Design review of a minibinder against an Enterobacteriaceae conjugal transfer protein

Target sequence: MIHSPFLAASPEKAVPRRVAAGVCQCCGWSGQTRLAPPLSLLARDDTADGVCLLCWLWLNLQNQSARSGVLAWLPDLSPESVIHLQREALRHSLSSQKSAQREGRQVLIWLARHRREVRARWKTCSPADFAVLLAETAGPRRAWLRKELTGCALILPPSAIPDSHLLD

Starting binder, 70 residues: RQDDDDDDDEDEERLLRRLFTGDEDDDDELFAAFGGRGGLEDYEDFQENFVTRFFRRAASSFRSFSRFFR

Modelled complex:
């Protein structure tokens, strides 16, 4: 399963809409929370597909919660691995247990430090800047941009998750 | 000191926040306090070992994604 770096058609005001539980169509996670993917991904099958919150935010870089994150360069991990690692780190960070919080923070710090490679190459690691860039490009240039962003991942702070149950 | 764990938590929380909100890209400054006697390279080694162990626990919890390990 391959994550798409495309800017989703979802407007900034839209909130994630829950759909039936199932396997995340991007990362394969079989938890409880599923969200309707961006409209551009629904063109073929708009009734069965759901993605987890973290994959949803990657597909919707213009979303306000995604804007609080950074893009990190993590080409040595599969996109699915980054998503699963981050999910557990965020769950730990949002836990009431201090040892779990510390563990989650350490993983998030490690993930987010890799924004330095994105900033070095692109002069920004802001998801909003990439959302604008993707929206302003078309055709072969967008295909080239999407290819160049392969290996990047959206890393989120715990504050981007308003309710930890959304990570279930 | 009796509350050293709480002080470390606050320093790490501040570091994490700066990674997401700071507009500077000087990681040497951001991580200077966390390297101890061995400097930044020892902190990086600690992080990689910690993340590797954490990752293996997380991977064992996600049976559907274990096929995507590299």
């Amino acid at each position: 399963m391959i994550h798409s770096p495309f800017l989703a058609a979802s407007p900034e005001k839209a909130v994630p809409r829950r759909v039936a539980a199932g396997v995340c169509q991007c990362c394969g996670w079989s938890g409880q929370t599923r969200l309707a993917p961006p409209l551009s991904l629904l063109a073929r099958d708009d009734t069965a597909d759901g993605v987890c919150l973290l994959c949803w935010l990657w597909l919707n870089l213009q979303n306000q919660s995604a804007r609080s994150g950074v893009l990190a360069w993590l080409p040595d991990l599969s996109p699915e691995s980054v998503i699963h690692l981050q999910r557990e780190a965020l769950r730990h960070s949002l836990s009431s247990q201090k040892s779990a919080q510390r563990e989650g923070r350490q993983v998030l710090i490690w993930l987010a430090r890799h924004r330095r490679e994105v900033r070095a190459r692109w002069k920004t690691c802001s998801p909003a800047d990439f959302a604008v860039l993707l929206a302003e490009t078309a055709g072969p240039r967008r295909a080239w941009l999407r290819k160049e962003l392969t290996g990047c991942a959206l890393i989120l702070p715990p504050s981007a998750i308003p309710d930890s149950h959304l990570l279930d | 000191r009796q509350d050293d764990d709480d002080d470390d938590d606050e320093d790490e929380e501040r570091l994490l926040r700066r990674l997401f909100t700071g507009d500077e890209d000087d990681d040497d400054e951001l991580f200077a306090a966390f390297g101890g006697r061995g400097g930044l390279e020892d902190y990086e080694d600690f992080q990689e070992n910690f993340v590797t162990r954490f990752f293996r626990r997380a991977a064992s919890s996600f049976r559907s994604f274990s096929r995507f390990f590299r």

The site was a largely helical face of the target, where Leu85, Val107, Ile109 and Trp110 lay among basic residues such as Arg102, Arg105, Arg113 and Arg115. The binder's first helix ran along target Arg105 and Ile109, its second lay by target Arg113 to Arg116, and its third crossed toward target Leu85. Every structure and outcome here was computed, and none was measured. All changes are to the binder, and each candidate was compared with the parent sequence, the best design up to that point.

Candidate 1. Phe31Tyr/Glu44Thr/Phe54Leu/Phe65Tyr. Phe31 had rested on target Ile109 and Arg113, Glu44 had paired with that arginine, and Phe54 had sat among target Leu85, Ala89, His92 and Val107. Phe65 was peripheral. Predicted affinity was far lower, and no reliable binding mode emerged. Leucine may have underfilled the Phe54 pocket, though the loss of Glu44's charge could also have contributed.

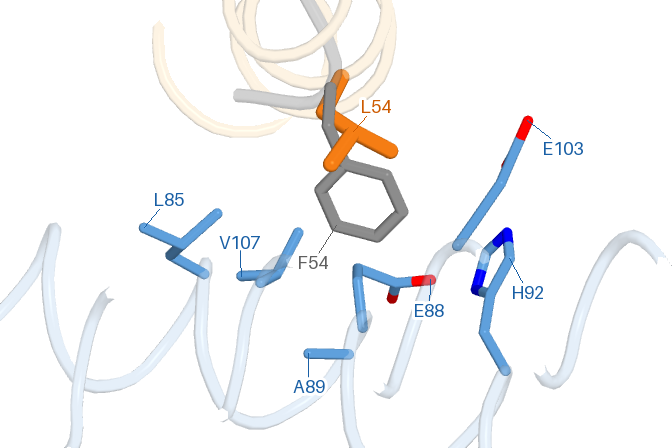
Phe54Leu laid onto the parent's pose near target Leu85, Ala89, His92 and Val107, with the old side chain gray, the new one orange and target residues blue. Here and below, any dashes link polar atoms that lie close in one sampled model; a bond that most other predictions lack is treated as absent in the text.

Candidate 2. Leu19Glu/Gln47Tyr/Phe50Asn/Phe69Gln. Leu19 had contacted target Ile109, Ala112 and Arg115, Gln47 had met target Trp110 and Arg113, and Phe50 had covered target Glu103, Gln106 and Val107. Phe69 had no lasting contact. The set was predicted to diminish binding sharply, leaving the binder's placement uncertain. Polar side chains at 19 and 50 probably suited those partly nonpolar patches poorly.

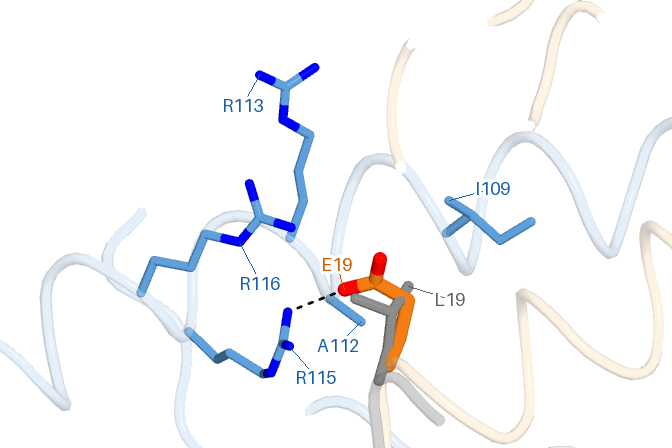
Leu19Glu beside target Ile109, Ala112 and Arg115.

Candidate 3. Leu19Arg/Phe20Asn/Phe50Gln/Phe54Trp. Besides revisiting Leu19, Phe50 and Phe54, this replaced Phe20, which had nestled among target Gly69, Val70, Ala112 and Ile155 to Pro157. The changes were expected to hurt badly, and no dependable complex formed. So much nonpolar packing was disturbed at once that no single change could be blamed.

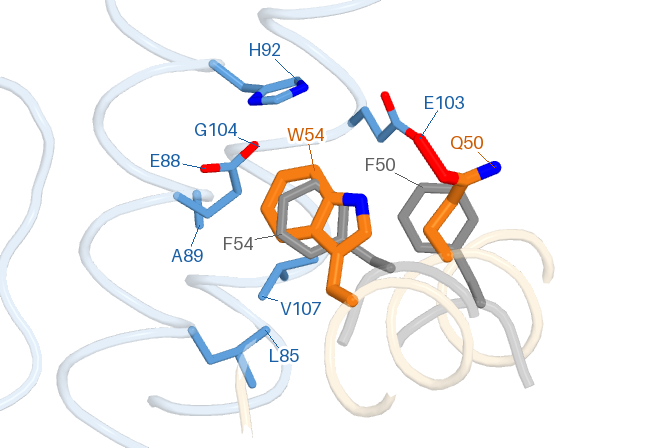
Phe54Trp and Phe50Gln with target Leu85, His92, Glu103 and Val107.

Candidate 4. Leu15Trp/Glu48Asp/Phe62Ile/Phe65Tyr. Leu15 had touched target Ile109 and Phe62 target His84, while Glu48 and Phe65 only grazed the target. Predicted affinity fell steeply, with no trustworthy arrangement of the chains. These modest contacts did not explain the drop, although tryptophan may have been too bulky at 15.

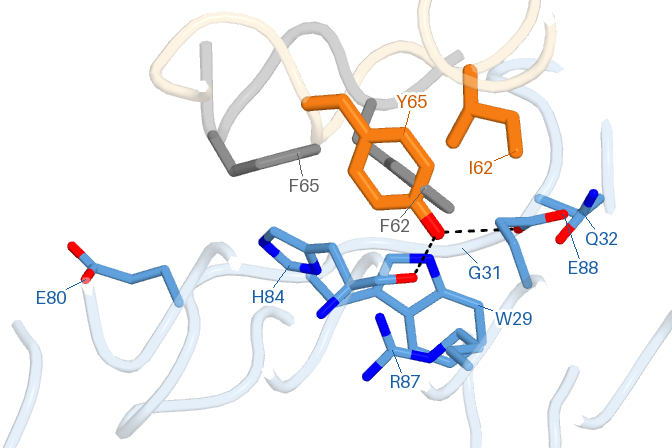
Phe62Ile and Phe65Tyr near target Trp29, Gln32 and His84.

Candidate 5. Asp5Gly/Tyr43His/Phe46Tyr/Phe62Leu. Asp5 had brushed target Arg102, Tyr43 and Phe46 had skimmed target Gln106, and Phe62 had leaned on target His84. The combination was predicted to diminish binding. Leu62 kept its contact, but the other positions lost theirs. Elsewhere, binder Leu16 reached target Arg105 and binder Asp27 lost its salt bridge to target Arg116. The cause remained unclear.

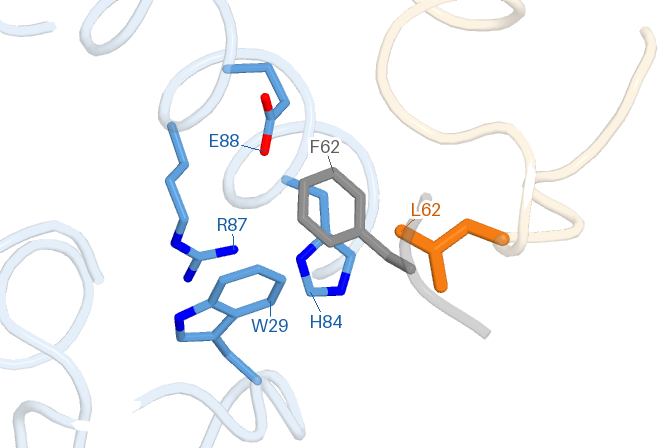
Phe62Leu beside target Trp29 and His84.

Candidate 6. Asp5Leu/Glu48Arg/Ala58Val/Ala59Leu. Asp5, Glu48 and Ala58 had made only glancing contact with target Arg102, Trp110 and Glu88, respectively, and Ala59 had made no steady contact. Predicted affinity was higher, and this became the parent sequence. Val58 now pressed against target Glu88, and Leu59 against target His84 and Glu88, while Leu5 and Arg48 stayed clear. The larger nonpolar side chains probably extended the third helix's footprint. The shifts at binder Leu16 and Asp27 seen in candidate 5 recurred, so they were unlikely to account for the gain.

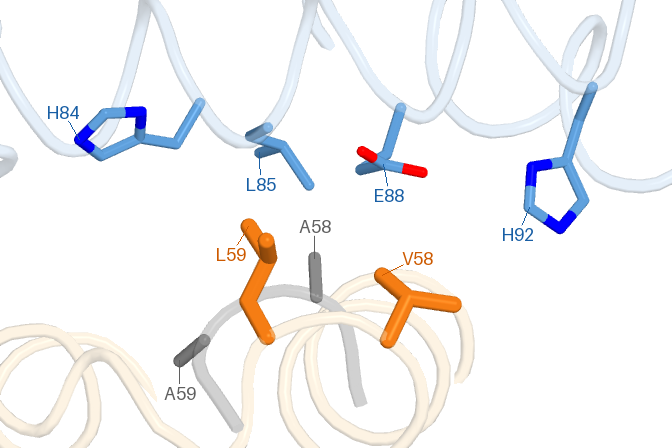
Ala59Leu and Ala58Val against target His84, Leu85 and Glu88.

Candidate 7. Asp9Ser/Glu12Leu/Asp27Glu/Phe68Met. Asp9 had paired with target Arg102 and Arg105, Glu12 with target Arg105 and Gln106, and Asp27 with target Arg115. Phe68 had touched target Asp76, Leu77 and Trp110. Predicted affinity was essentially unchanged, so the parent stayed. Leu12 spread across target Arg102, Arg105, Gln106 and Ile109, and Glu27 added a salt bridge to target Arg113. Those gains may have been offset by Ser9 giving up salt bridges for hydrogen bonds and Met68 retaining only target Leu77.

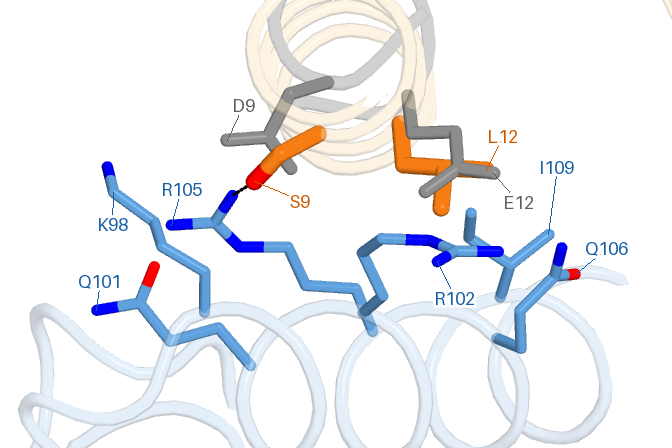
Glu12Leu and Asp9Ser with target Arg102, Arg105, Gln106 and Ile109.

Candidate 8. Asp9Trp/Asp23Trp/Val51Met/Ser64Leu. Asp9 had bridged target Arg102 and Arg105, and Val51 had fitted between target Leu85, Val107 and Trp110. Asp23 and Ser64 lay at the margins. These changes were predicted to diminish binding greatly. Trp9 lay against target Lys98 and Arg102 without any charge pairing, and Met51 no longer met target Leu85. Lost electrostatic attraction and a poorer fit at 51 were both plausible causes.

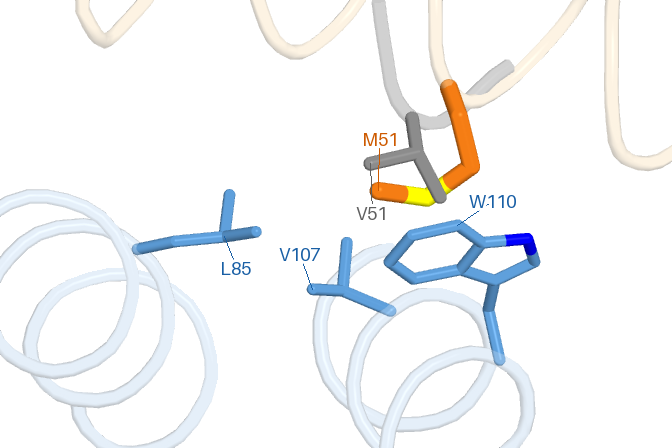
Val51Met among target Leu85, Val107 and Trp110.

Candidate 9. Asp4Tyr/Phe20Tyr/Phe54Met/Phe55Gln. Phe20 and Phe54 had occupied their pockets, Phe55 had contacted target Ser81 and Leu85, and Asp4 had been free. The set was expected to hurt severely, and the binder found no convincing position. Even tyrosine's hydroxyl may have been unwelcome in the nonpolar Phe20 pocket, but the loss of both rings on the third helix was an equally good explanation.

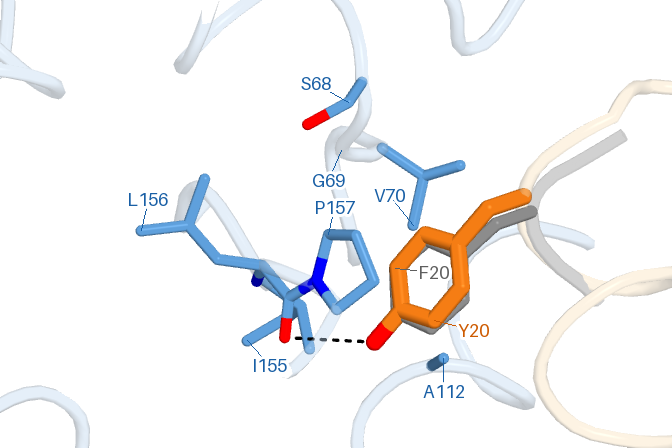
Phe20Tyr near target Val70, Ala112, Ile155 and Pro157.

Candidate 10. Leu19Phe/Phe20His/Glu24Phe/Gln47Met. Leu19 and Phe20 had flanked target Ala112, Glu24 had grazed target Arg119, and Gln47 had hydrogen-bonded to target Arg113. Predicted affinity was much lower, and the docking was unresolved. Histidine kept a ring at 20, but a smaller, more polar one that probably suited the pocket less well.

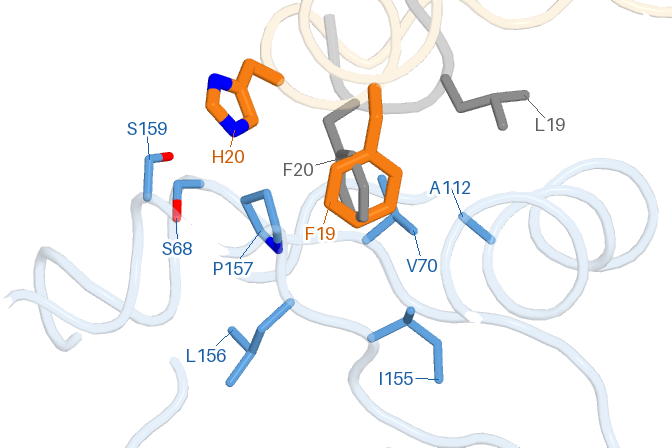
Phe20His and Leu19Phe by target Val70, Ala112 and Leu156.

Candidate 11. Asp27Glu/Leu30Lys/Phe50Leu/Val51Ala. Asp27 had paired with target Arg115, which Leu30 just reached, while Phe50 and Val51 had both contacted target Val107. Together the changes were expected to hurt. Glu27 again gained target Arg113, but Leu50 lost target Val107, and Ala51 and Lys30 made no steady contact. Shrinking the side chains at 50 and 51 probably outweighed the added salt bridge.

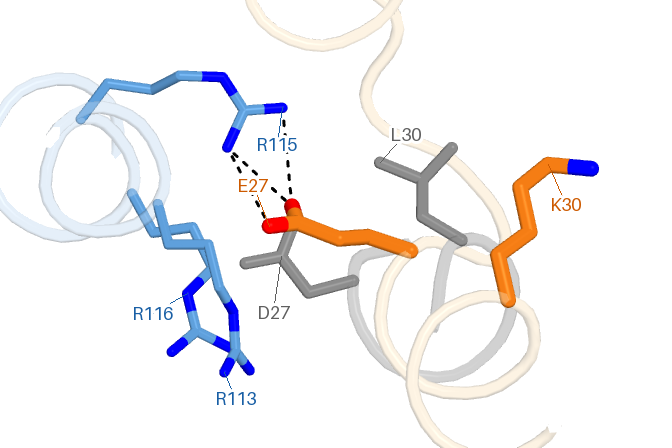
Asp27Glu and Leu30Lys near target Arg113, Arg115 and Arg116.

Candidate 12. Asp9Ser/Glu13Asp/Leu15Tyr/Phe20Arg. Asp9 and Glu13 had both paired with target Arg105, Leu15 had touched target Ile109, and Phe20 had filled the pocket by target Val70. A large loss of binding was predicted, with no credible bound structure. Arginine was the likeliest cause, since it brought a positive charge to a nonpolar pocket on an already basic surface.

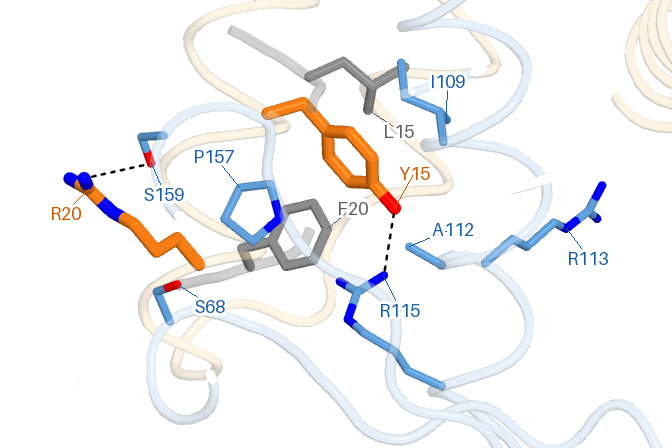
Phe20Arg and Leu15Tyr with target Ile109, Ala112, Arg115 and Pro157.

Candidate 13. Leu5Val/Glu12Gly/Glu44Lys/Phe46Tyr. Glu12 had bonded with target Arg105 and Gln106, and Glu44 with target Arg113, while Leu5 and Phe46 made little or no contact. The changes were expected neither to help nor to hurt, and the parent was kept. Gly12 made only faint contact, and Lys44 sat against target Arg113 despite their like charges. Neither original salt bridge therefore seemed essential, perhaps because exposed ion pairs compete with water.

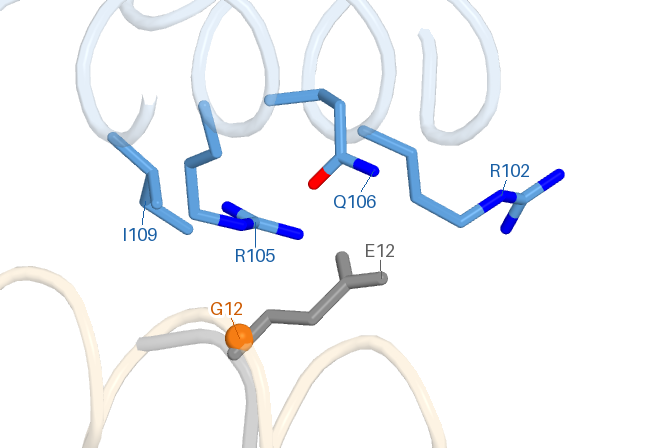
Glu12Gly beside target Arg102, Arg105, Gln106 and Ile109.

Candidate 14. Glu13Ser/Leu16Met/Phe31Trp/Leu59Ala. Glu13 had paired with target Arg105, Leu16 had sat against target Leu108, Ile109 and Pro158, Phe31 against target Ile109 and Arg113, and Leu59 against target His84 and Glu88. Predicted affinity dropped markedly. Met16 and Trp31 kept the same partners, whereas Ser13 and Ala59 lost theirs. The shortened side chains were thus the likelier causes, consistent with Leu59 having helped in candidate 6.

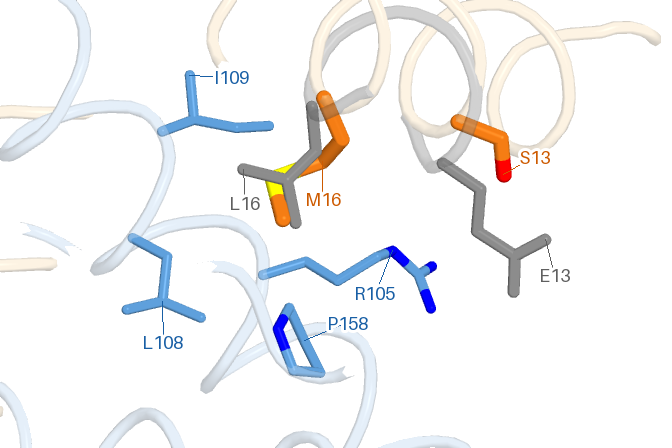
Leu16Met and Glu13Ser with target Arg105, Leu108, Ile109 and Pro158.

Candidate 15. Asp9Leu/Glu12Leu/Phe50Gln/Phe69Met. Asp9 and Glu12 had both engaged target Arg105, Phe50 had reached target Val107, and Phe69 in this parent touched target Trp110. The set was predicted to diminish binding heavily. The binder shifted, Leu9, Leu12 and Met69 made no lasting contact, and Gln50 only skimmed the surface. Because Leu12 had fitted in candidate 7, its companions, especially Gln50, were more suspect.

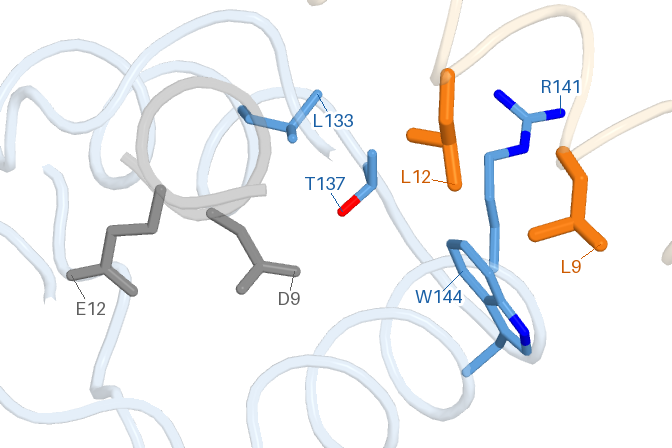
Glu12Leu and Asp9Leu, with the parent laid onto the candidate's pose, and target Leu133, Thr137, Arg141 and Trp144.

Candidate 16. Asp4Gln/Glu12Asn/Leu19Phe/Asp25Lys. Glu12 had bonded with target Arg105 and Gln106, and Leu19 had contacted target Ile109, Ala112 and Arg115. Asp25 had brushed target Arg119, and Asp4 had been free. Predicted affinity was far lower. Asn12 made only light contact, Phe19 also reached target Arg113, and binder Gln47 lost its hydrogen bond to that arginine. Crowding at 19 or the loss of negative charge facing a basic target may have been responsible.

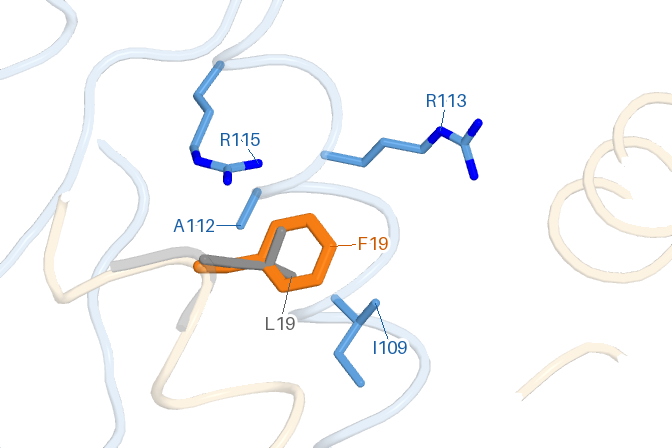
Leu19Phe among target Ile109, Ala112, Arg113 and Arg115.

Candidate 17. Glu12Leu/Leu19Ile/Glu24Asp/Asp27Glu. Glu12 had paired with target Arg105, Leu19 had lain by target Ile109, Ala112 and Arg115, Glu24 had grazed target Arg119, and Asp27 had paired with target Arg115. The combination was predicted to boost binding and became the parent sequence. Leu12 packed as in candidate 7, and Ile19 kept target Ile109 and Arg115. Asp24 formed salt bridges with target Arg115 and Arg119, Glu27 with target Arg113 and Arg115, and the unchanged Asp28 with target Arg113. This denser charge network probably outweighed the loss of binder Asp9's link to target Arg105 and Gln47's to target Arg113. Candidate 7 had shared Leu12 and Glu27 without a gain, so the difference may have come from Asp24, Ile19 or keeping Asp9 and Phe68.

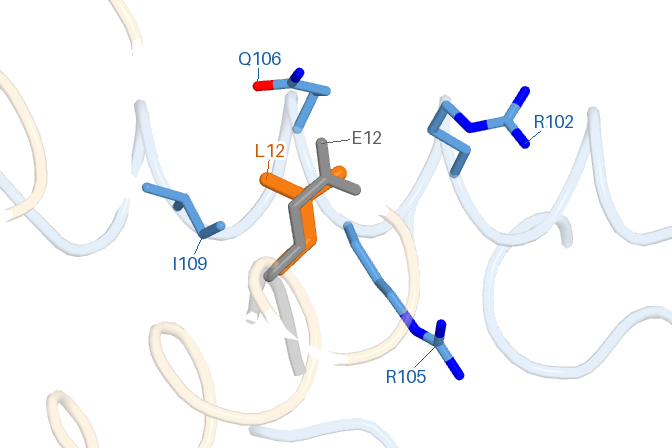
Glu12Leu against target Arg102, Arg105, Gln106 and Ile109.

Candidate 18. Phe31Ile/Phe50Ala/Phe65Ala/Phe68Val. Phe31 had covered target Ile109 and Arg113, and Phe50 target Glu103, Gln106 and Val107. Phe65 and Phe68 had little or no contact in this parent. The changes were expected to hurt greatly. Ile31 lost target Ile109, and Ala50 was left with a slight touch on target Gln106. The smaller side chains probably left these surfaces uncovered.

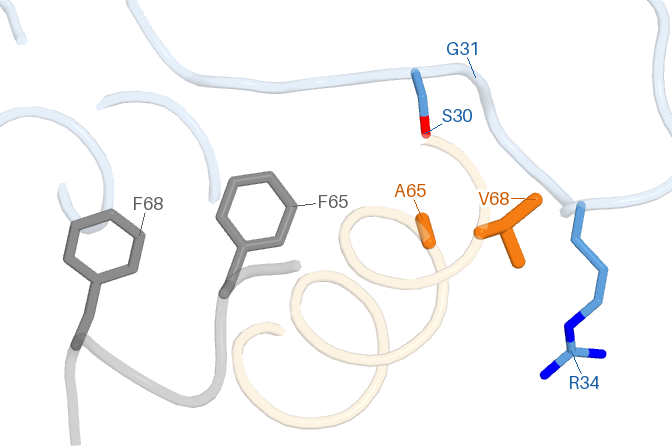
Phe68Val and Phe65Ala, with the parent laid onto the candidate's pose, near target Ser30, Gly31 and Arg34.

Candidate 17 was the best design overall, carrying its own changes and those of candidate 6. Its predicted affinity was far higher than the starting binder's, and its interface was modelled with confidence.

Final binder: RQDDLDDDDEDLERLLRRIFTGDDDDEDELFAAFGGRGGLEDYEDFQRNFVTRFFRRVLSSFRSFSRFFR

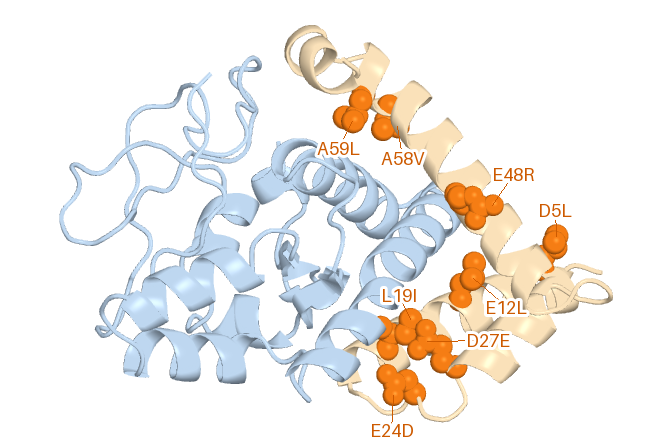
The final complex, with the target pale blue, the binder pale orange and side chains that differ from the start as orange spheres.

For this target, the predictions favored nonpolar anchors bordered by acidic residues. The apparent anchors were binder Phe20 by target Val70 and Ile155 to Pro157, and binder Phe50, Val51 and Phe54 around target Leu85 and Val107. Every candidate that replaced one had lower predicted affinity, although none was changed alone. Aliphatic side chains at binder 12, 15, 16 and 19, together with Phe31, covered target Ile109, and Val58 and Leu59 extended the packing to target Glu88 and His84.

The predictions also favored acids at binder 9 and 13, facing target Arg102 and Arg105, and at 24, 27 and 28, facing the target arginines from 113 to 119. The acids at binder 12 and 44 appeared dispensable. The changes to avoid, by these predictions, were polar or differently sized replacements for the anchors, large aromatics at 15 or 19, charge at 19, and trimming 59 back to alanine.